# Mutating a nanobody against Saganbacteria thioredoxin

The target is thioredoxin from Saganbacteria: MHNYQSTKGISDLSVALKSGRPVVVKLGADWCPPCRQMKPILTELKQELDGKAVILDLDIEKNRDLAKQFKVTLIPTTIFYDKSGKVKSVKVGFLSKQQIKRELGL

The starting nanobody, numbered sequentially along its chain: QVQLVESGGGLVQAGDSLRLACAASGITLRPYTIGWFRQAPGKEREYIARISSGDGSTYYADSVKGRYTISRDNAKNTAYLQMNSLKPEDTANYYCAAMRNLLINGIPYSLVYWGQGTQVTVSS

Computed backbone of the complex, before any changes:
Amino acid sequence: MHNYQSTKGISDLSVALKSGRPVVVKLGADWCPPCRQMKPILTELKQELDGKAVILDLDIEKNRDLAKQFKVTLIPTTIFYDKSGKVKSVKVGFLSKQQIKRELGL
Amino acid sequence: QVQLVESGGGLVQAGDSLRLACAASGITLRPYTIGWFRQAPGKEREYIARISSGDGSTYYADSVKGRYTISRDNAKNTAYLQMNSLKPEDTANYYCAAMRNLLINGIPYSLVYWGQGTQVTVSS
């Protein structure tokens, strides 16, 4: 149905940041039209980048601490972490598959 | 600085009514869709009510339909949630949000501001 993890996104992010791979976190909401437009893009990228990057599609209402950390008021907001778990960049607004791959250096 | 402040929560008995308020400062609520959410301990946050900025159309989750009424008073920069026939399962932290869809340079975004929440506890 969707890319949501069934519980807290923070615990999934902690695991992902220790994976040794780049991590892409999209914060969004089901009521947010451009967030919904990104969902199929992220689903495709999860398949294409399996083993190369971790893609997390997180609900902002369920991940308010992360949203506060990055002072998110506009969604979708996408956070790119490098393979060491450091924030590389933060992109606000809709991103295409090509834009996400470019940010990952692919 | 934008703030949404919820008030009106408390401890009540099953069958009672409460009215929650969501007062805004730093923004004018008129162009925003206002939503109410709740989160009970150990449960996922539930989107329970919404009132649109445009035609004032409303949405209610099935769990509260017929018992809750969302309204807004743009002159007071405040939204309200009237909660009637309260049940123990309505016990939760209640949050308001102001939400607006916009285009910046042709790119769509959604803007959201959150309140801090107010606790509602319904005893049997």
């Amino acid at each position: 149905m969707h890319n949501y993890q069934s519980t807290k996104g923070i615990s999934d992010l902690s695991v992902a940041l220790k994976s040794g791979r780049p991590v892409v976190v999209k914060l969004g909401a089901d009521w947010c039209p451009p967030c919904r437009q990104m969902k199929p893009i992220l689903t495709e990228l999860k398949q294409e980048l399996d083993g190369k990057a971790v893609i997390l599609d997180l609900d902002i209402e369920k991940n308010r601490d992360l949203a506060k950390q990055f002072k998110v008021t506009l969604i979708p907001t996408t956070i790119f972490y490098d393979k060491s778990g450091k924030v590389k960049s933060v992109k606000v607004g809709f991103l295409s598959k090509q834009q996400i791959k470019r940010e990952l250096g692919l | 600085q934008v703030q949404l402040v919820e008030s009106g929560g408390g401890l009540v008995q099953a069958g009672d009514s409460l009215r929650l308020a969501c007062a805004a400062s730093g923004i004018t609520l008129r162009p925003y869709t206002i939503g109410w959410f709740r989160q009970a301990p150990g449960k996922e946050r539930e989107y329970i009510a919404r009132i649109s900025s445009g035609d004032g159309s409303t949405y209610y989750a099935d769990s509260v339909k017929g018992r809750y009424t969302i309204s807004r008073d743009n002159a007071k920069n405040t939204a309200y949630l009237q909660m009637n026939s309260l049940k123990p399962e309505d016990t939760a932290n209640y949050y308001c949000a102001a939400m607006r869809n916009l285009l910046i340079n042709g790119i769509p975004y959604s803007l959201v501001y959150w309140g801090q929440g107010t606790q509602v506890t319904v005893s049997s």

All structures and binding outcomes here came from computational prediction, and none was measured in an experiment.

## Round 1: L102D

The mutation L102D, in the nanobody's CDR3 loop, was predicted to diminish binding. The leucine had only grazed target L74, and the aspartate found no lasting partner.

Further along the loop, nanobody I107 and P108 gained contacts around target F94, while nanobody Y109 lost target V92 and G93. A charge may have been unwelcome near this greasy surface, or the loop may have settled less favorably. The starting design remained the template, the best design so far and the base for the next round.

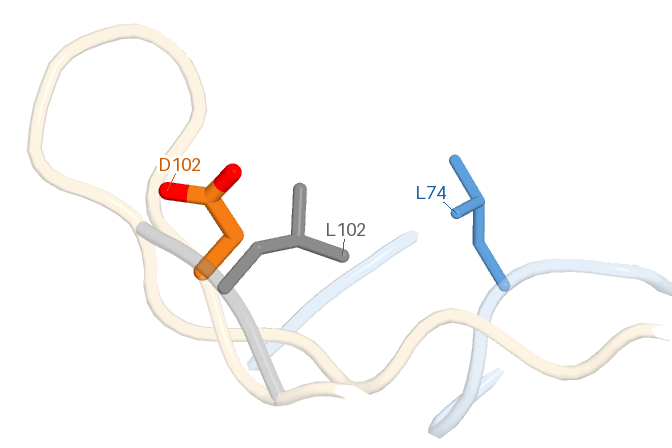
L102D beside target L74, with the old side chain in gray, the new one in orange and target residues in blue. Here and below, any dashes link polar atoms that lie close in one sampled model; only those that persist from model to model count as bonds in the text.

## Round 2: I107A and S110F

Together, the CDR3 mutations I107A and S110F ranked far worse than the template. Position 107 brushed target F94 as either isoleucine or alanine. Serine 110 had rested against target W31, C32 and I75, with a backbone hydrogen bond to I75. Phenylalanine kept all of this and also reached target P33, which nanobody N101 no longer touched.

The rigid ring may have crowded the site, though the smaller side chain at 107 could also have cost something. Neither mutation was kept.

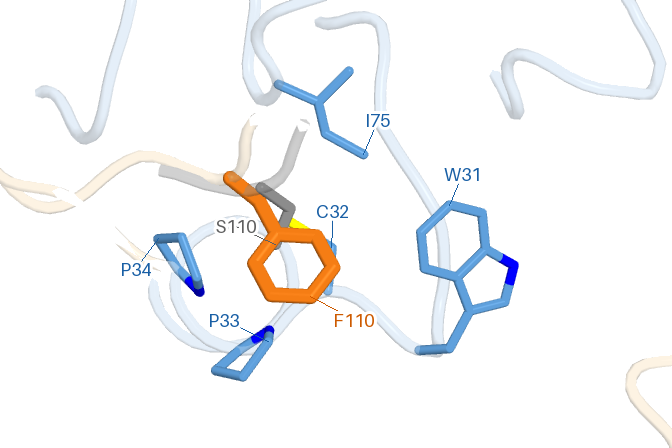
S110F with target W31, C32, P33, P34 and I75.

## Round 3: S110M

Predicted affinity rose with S110M alone. Methionine touched target W31, C32 and I75 just as serine had, and preserved the backbone bond to I75. Nearby, nanobody P108 gained a backbone hydrogen bond with target F94, and nanobody I107 met target G93.

That new bond had also appeared in both earlier rounds, so it could hardly explain the gain alone. More likely, a flexible, nonpolar side chain filled this hydrophobic site better than a small, polar one. S110M entered the template.

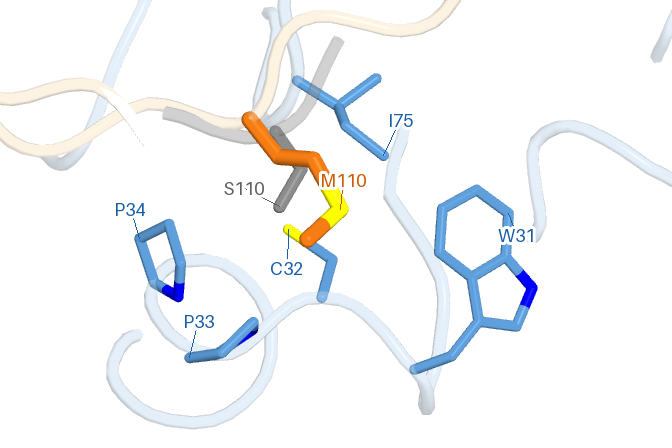
S110M with target W31, C32, P33, P34 and I75.

## Round 4: V112H

V112H, also in CDR3, was predicted to be severely damaging. Valine had nestled against target W31 and I75 while its backbone hydrogen-bonded to target T73. With histidine, the complex could not be modelled reliably, so there were no new contacts to compare.

A larger, polar ring plausibly fitted badly in a spot suited to a compact hydrocarbon. The template kept V112.

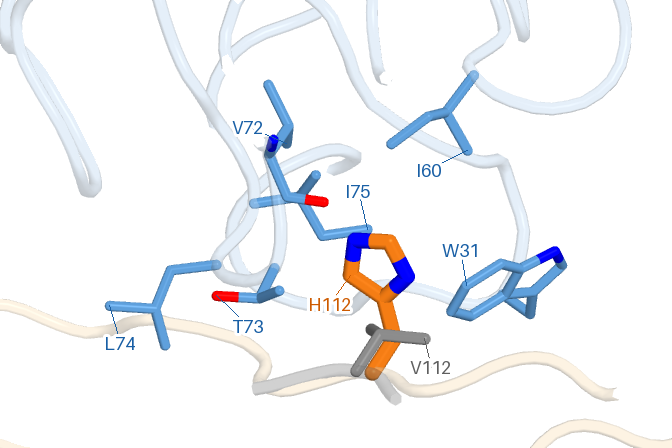
V112H with target W31, I60, V72, T73, L74 and I75.

## Round 5: L111F

The calculation strongly disfavored L111F at the neighboring CDR3 position. Leucine had lain against target T73 and L74, whereas the phenylalanine variant yielded no trustworthy binding arrangement.

Both side chains are hydrophobic, which suggested that shape mattered here too: a broad, flat ring may not fit where a branched chain does. Leucine stayed.

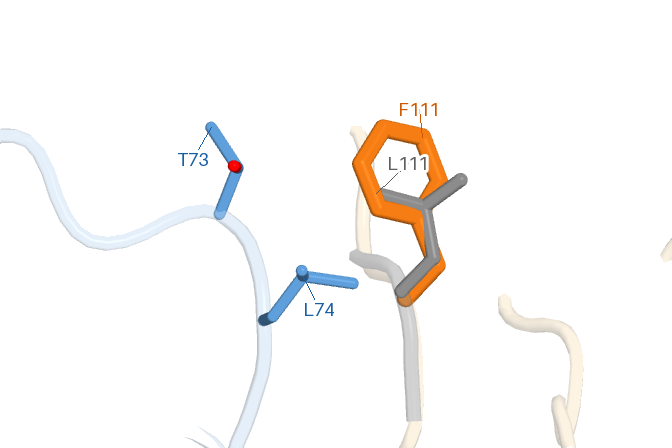
L111F next to target T73 and L74.

## Round 6: L103I and Y109I

Combining L103I and Y109I in CDR3 was predicted to be advantageous. Position 103 had no stable contact with the target before or after. At 109, isoleucine covered target L74, V92 and G93, as tyrosine had.

This nonpolar patch evidently did not require an aromatic ring or a hydroxyl, and an aliphatic side chain may have matched it better. Still, the unchanged contacts did not explain the gain, and an effect of 103 on loop shape remained possible. Both mutations were carried forward.

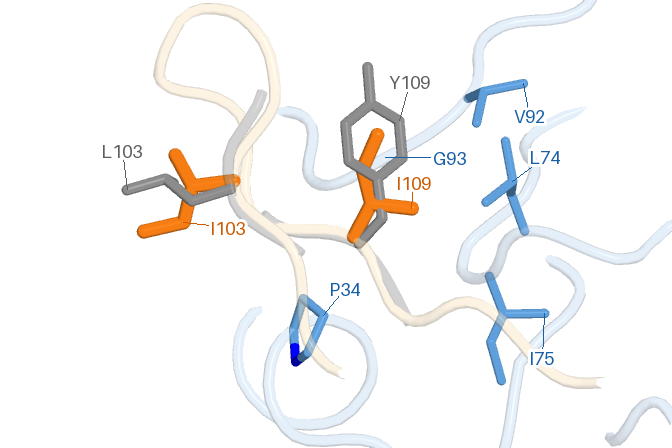
Y109I and L103I, shown with target P34, L74, I75, V92 and G93.

## Round 7: T33A

T33A, in the nanobody's CDR1, was predicted to be tolerated, ranking about level with the template. Neither threonine nor alanine engaged the target consistently, so trimming this side chain apparently removed nothing the interface relied on. The template was left as it was.

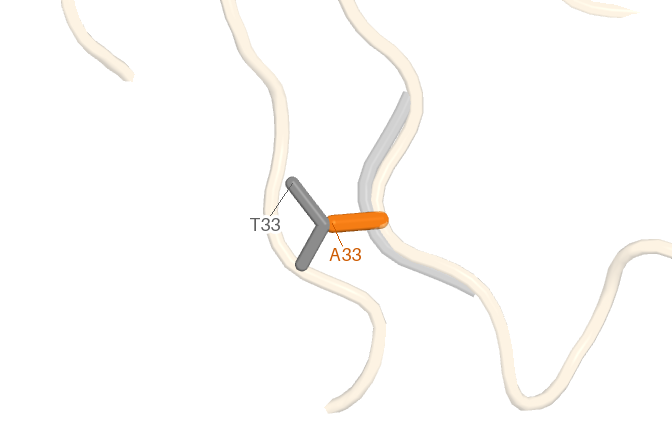
Nanobody mutation T33A, with no target residue near enough to be drawn.

## Round 8: N101R and Y113W

Predicted affinity fell when N101R and Y113W were introduced into CDR3. Asparagine 101 had skimmed target P33 and P34, and arginine made firmer contact with P33. Likewise, tryptophan 113 leaned on target T73, which tyrosine had only brushed.

Meanwhile, nanobody M110 lost its contact with target W31. One reading is that extra bulk at the margins disturbed a more valuable central interaction, though the two mutations could not be separated. Both were dropped.

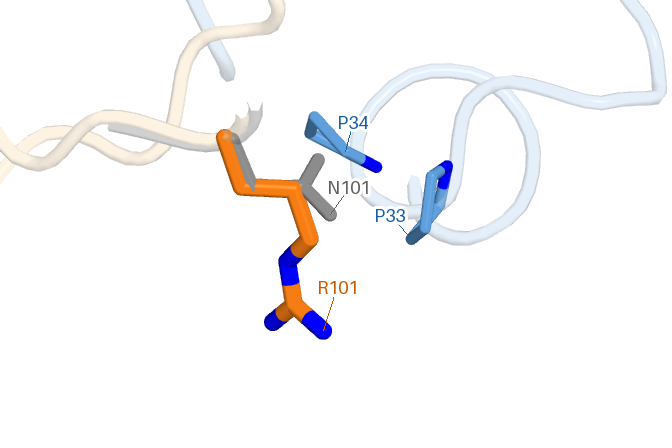
N101R near target P33 and P34.

## Round 9: I109V and L111H

The pair I109V and L111H ranked worse. Valine, one carbon shorter than isoleucine, still touched target L74 and G93 but no longer reached V92. Histidine 111 retained leucine's contacts with target T73 and L74, while bringing a polar ring to them.

Either change could have weakened the hydrophobic fit. A new salt bridge between nanobody framework residue R45 and target D59 did not make up the difference, and the template was unchanged.

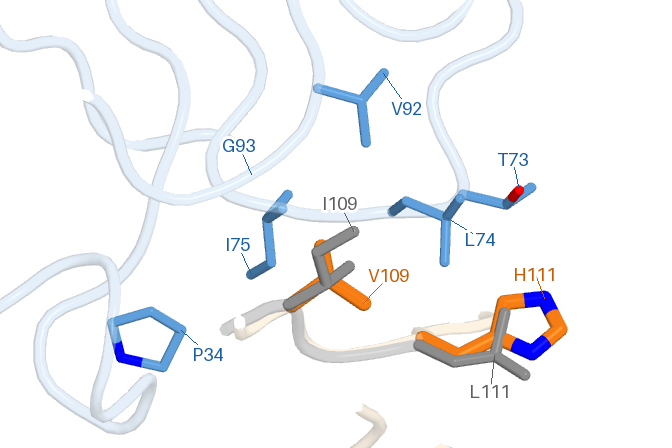
I109V and L111H with target P34, T73, L74, I75, V92 and G93.

## Round 10: I109V and M110A

Pairing I109V with M110A was also predicted to diminish binding. Of its target partners, position 109 kept only L74, losing V92 and G93. Alanine 110 preserved methionine's contacts and the backbone bond to target I75, but offered much less surface to bury.

Nanobody P108 also came away from target F94, backbone bond included, and nanobody V112 lost target I75. Shrinking two adjacent side chains seemed to loosen this whole stretch, despite new contacts elsewhere. The pair was discarded.

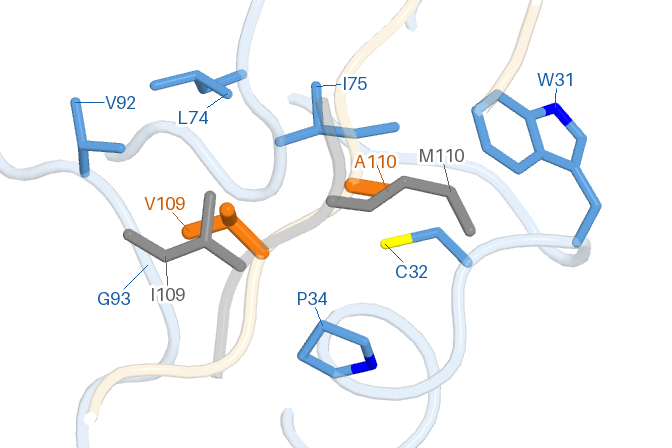
M110A and I109V with target W31, C32, P34, L74, I75, V92 and G93.

## Round 11: P108T and L111D

With the CDR3 mutations P108T and L111D, predicted affinity fell sharply. Proline 108 had sat against target P34 and F94. Threonine kept P34 and the backbone bond to F94, but gave up the nonpolar contact with that residue. Aspartate 111 lost target T73 and remained beside target L74.

Holding a carboxylate against a leucine is generally costly, because the charge loses water without gaining a partner. Removing proline may also have made the loop floppier. Neither change was adopted.

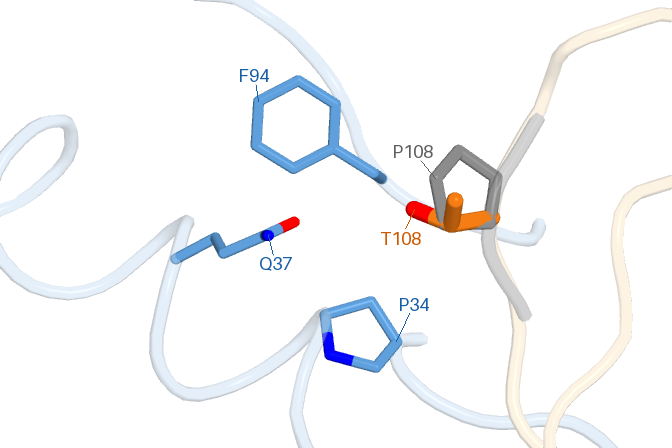
P108T with target P34, Q37 and F94.

## Round 12: I109W and M110F

I109W with M110F was heavily disfavored by the calculation. Tryptophan 109 touched target L74, V92 and G93, like isoleucine before it. Phenylalanine 110 retained methionine's partners and extended to target P33 and P34.

The contacts grew, so they gave no direct account of the decline. Two adjacent aromatic rings may simply have been too bulky to sit comfortably, a reminder that touching more of a target need not mean fitting it better. The template stood.

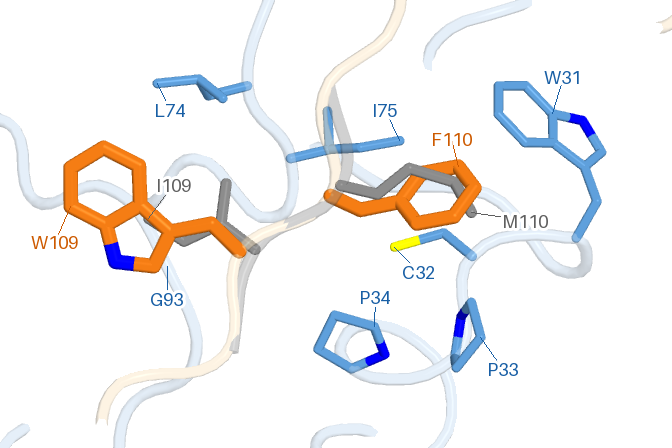
M110F and I109W with target W31, C32, P33, P34, L74, I75 and G93.

## Round 13: I109T and Y113S

Introducing I109T and Y113S was predicted to be damaging. Threonine 109 held on to target L74 and G93 but, like valine, fell short of V92. Serine 113 lost the faint contact that tyrosine had made with target T73.

Nanobody I104 and I107 picked up target L74 and F94, respectively, without rescuing the design. A shorter, more polar residue at 109 was a plausible cause, although Y113S may have contributed. Both were set aside.

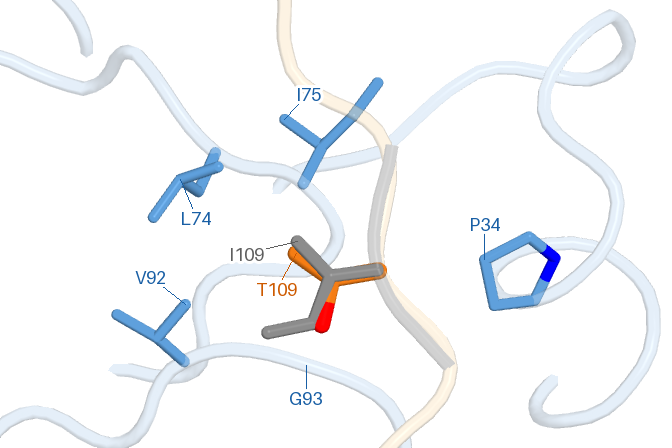
I109T with target P34, L74, I75, V92 and G93.

## Round 14: P108L and I109V

The design carrying P108L and I109V ranked much worse. Leucine 108 still touched target P34, but lost both the nonpolar contact and the backbone bond with target F94. Valine 109 reached only target L74.

This end of the loop had thus let go of target V92, G93 and F94. Both designs lacking P108 fared very poorly, hinting that its rigid ring mattered, although each carried a second mutation. The template kept P108 and I109.

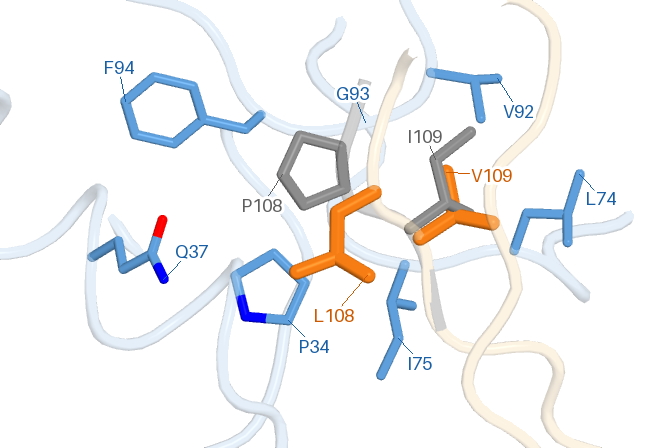
I109V and P108L with target P34, Q37, L74, I75, V92, G93 and F94.

## Round 15: M99L and I109M

M99L and I109M, both in CDR3, were together predicted to boost binding. Leucine 99 lay against target W31, as methionine had. Methionine 109 spanned target L74, V92 and G93, preserving the reach that valine and threonine had lacked. Nanobody M110 no longer nestled against target I75, though their backbone bond survived.

With no new contacts, the reason was uncertain. Methionine may have molded better to the patch at 109, or leucine may have sat more snugly on the target's tryptophan. Both joined the template.

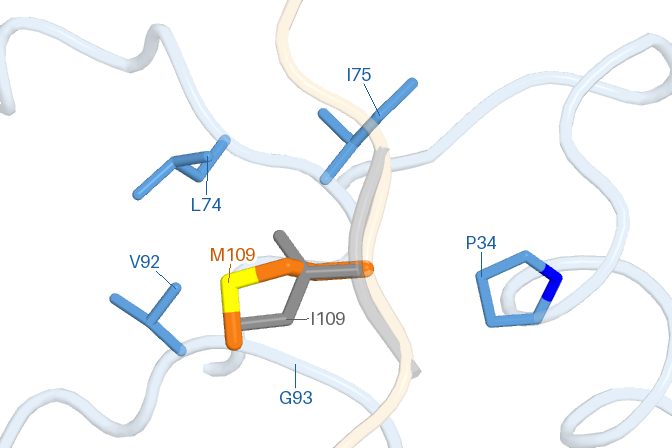
I109M with target P34, L74, I75, V92 and G93.

## Round 16: I107F and M110L

I107F with M110L left predicted affinity essentially unchanged. Position 107 traded target G93 for target L95. Leucine 110 kept target W31, C32 and the backbone bond, and restored close contact with target I75, while nanobody P108 lost target P34.

Leucine appeared to be a workable aliphatic alternative at 110, although opposing effects of the two mutations could have cancelled out. The template was retained.

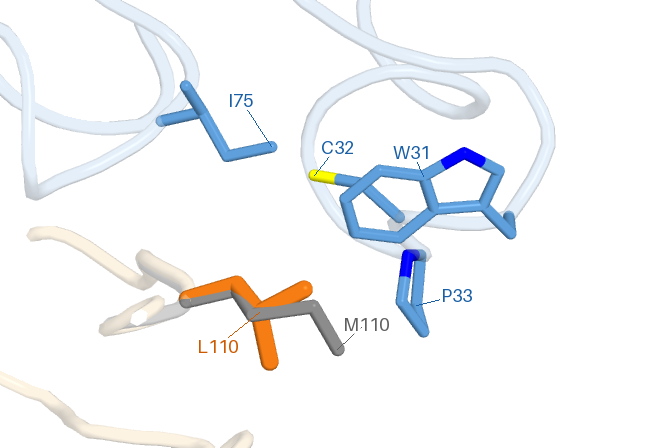
M110L with target W31, C32, P33 and I75.

## Round 17: I107M and M110F

The combination of I107M and M110F was predicted to diminish binding greatly. Methionine 107 lost isoleucine's contact with target G93 and only grazed target V92 and F94. Phenylalanine 110 kept the existing contacts and added target P33, P34 and I75.

Every design with F110 had now ranked far worse, each with a different accompanying mutation. Although it was never tried alone, that pattern pointed to a ring too bulky for the site. Neither mutation was kept.

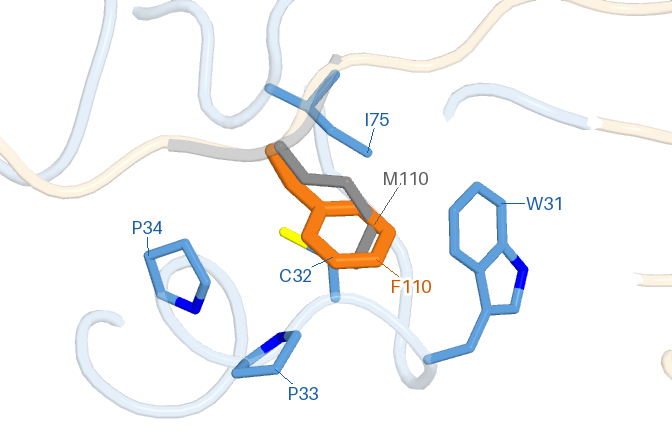
M110F with target W31, C32, P33, P34 and I75.

## The final design

The best design was the template from round 15: QVQLVESGGGLVQAGDSLRLACAASGITLRPYTIGWFRQAPGKEREYIARISSGDGSTYYADSVKGRYTISRDNAKNTAYLQMNSLKPEDTANYYCAALRNLIINGIPMMLVYWGQGTQVTVSS

It differed from the start by M99L, L103I, Y109M and S110M. It ranked far better than the starting nanobody, and its interface was predicted with confidence.

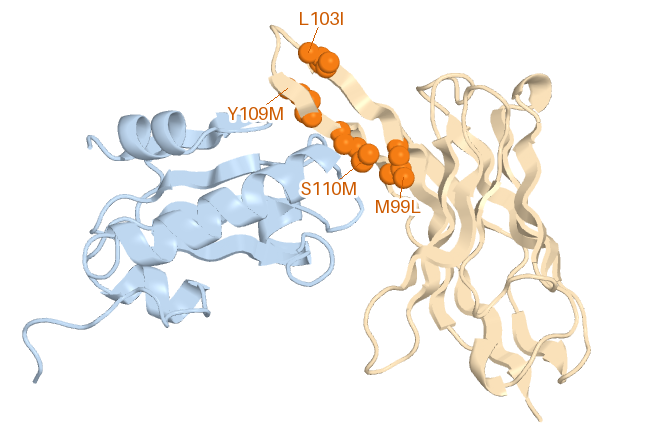
The final complex, with the target in pale blue, the nanobody in pale orange and side chains that differ from the start as orange spheres.

## What this target wants from a binder

The predictions favored a largely nonpolar CDR3 stretch, positions 108 to 112, secured by backbone hydrogen bonds from nanobody 108, 110 and 112 to target F94, I75 and T73, respectively. Around it, nanobody F37, Y47, L99 and W114 gathered against target W31, while nanobody E44 and R45 formed salt bridges with target K62 and E61. These framework residues were never varied.

Within the stretch, the calculation preferred proline at 108, against target P34 and F94. At 109 it favored an aliphatic side chain long enough to reach target V92, such as methionine or isoleucine. At 110, beside target W31 and C32, methionine did well and leucine appeared acceptable. Leucine at 111 and valine at 112 outranked the alternatives tried.

The predictions argued against aromatic rings at 110 and 111, histidine at 112 and aspartate at 102. With less certainty, because these mutations came in pairs, they also disfavored replacing P108, shortening 109 or 110, and putting polar or charged groups at 111. Overall, they rewarded hydrophobic side chains of the right size and shape more than additional contacts.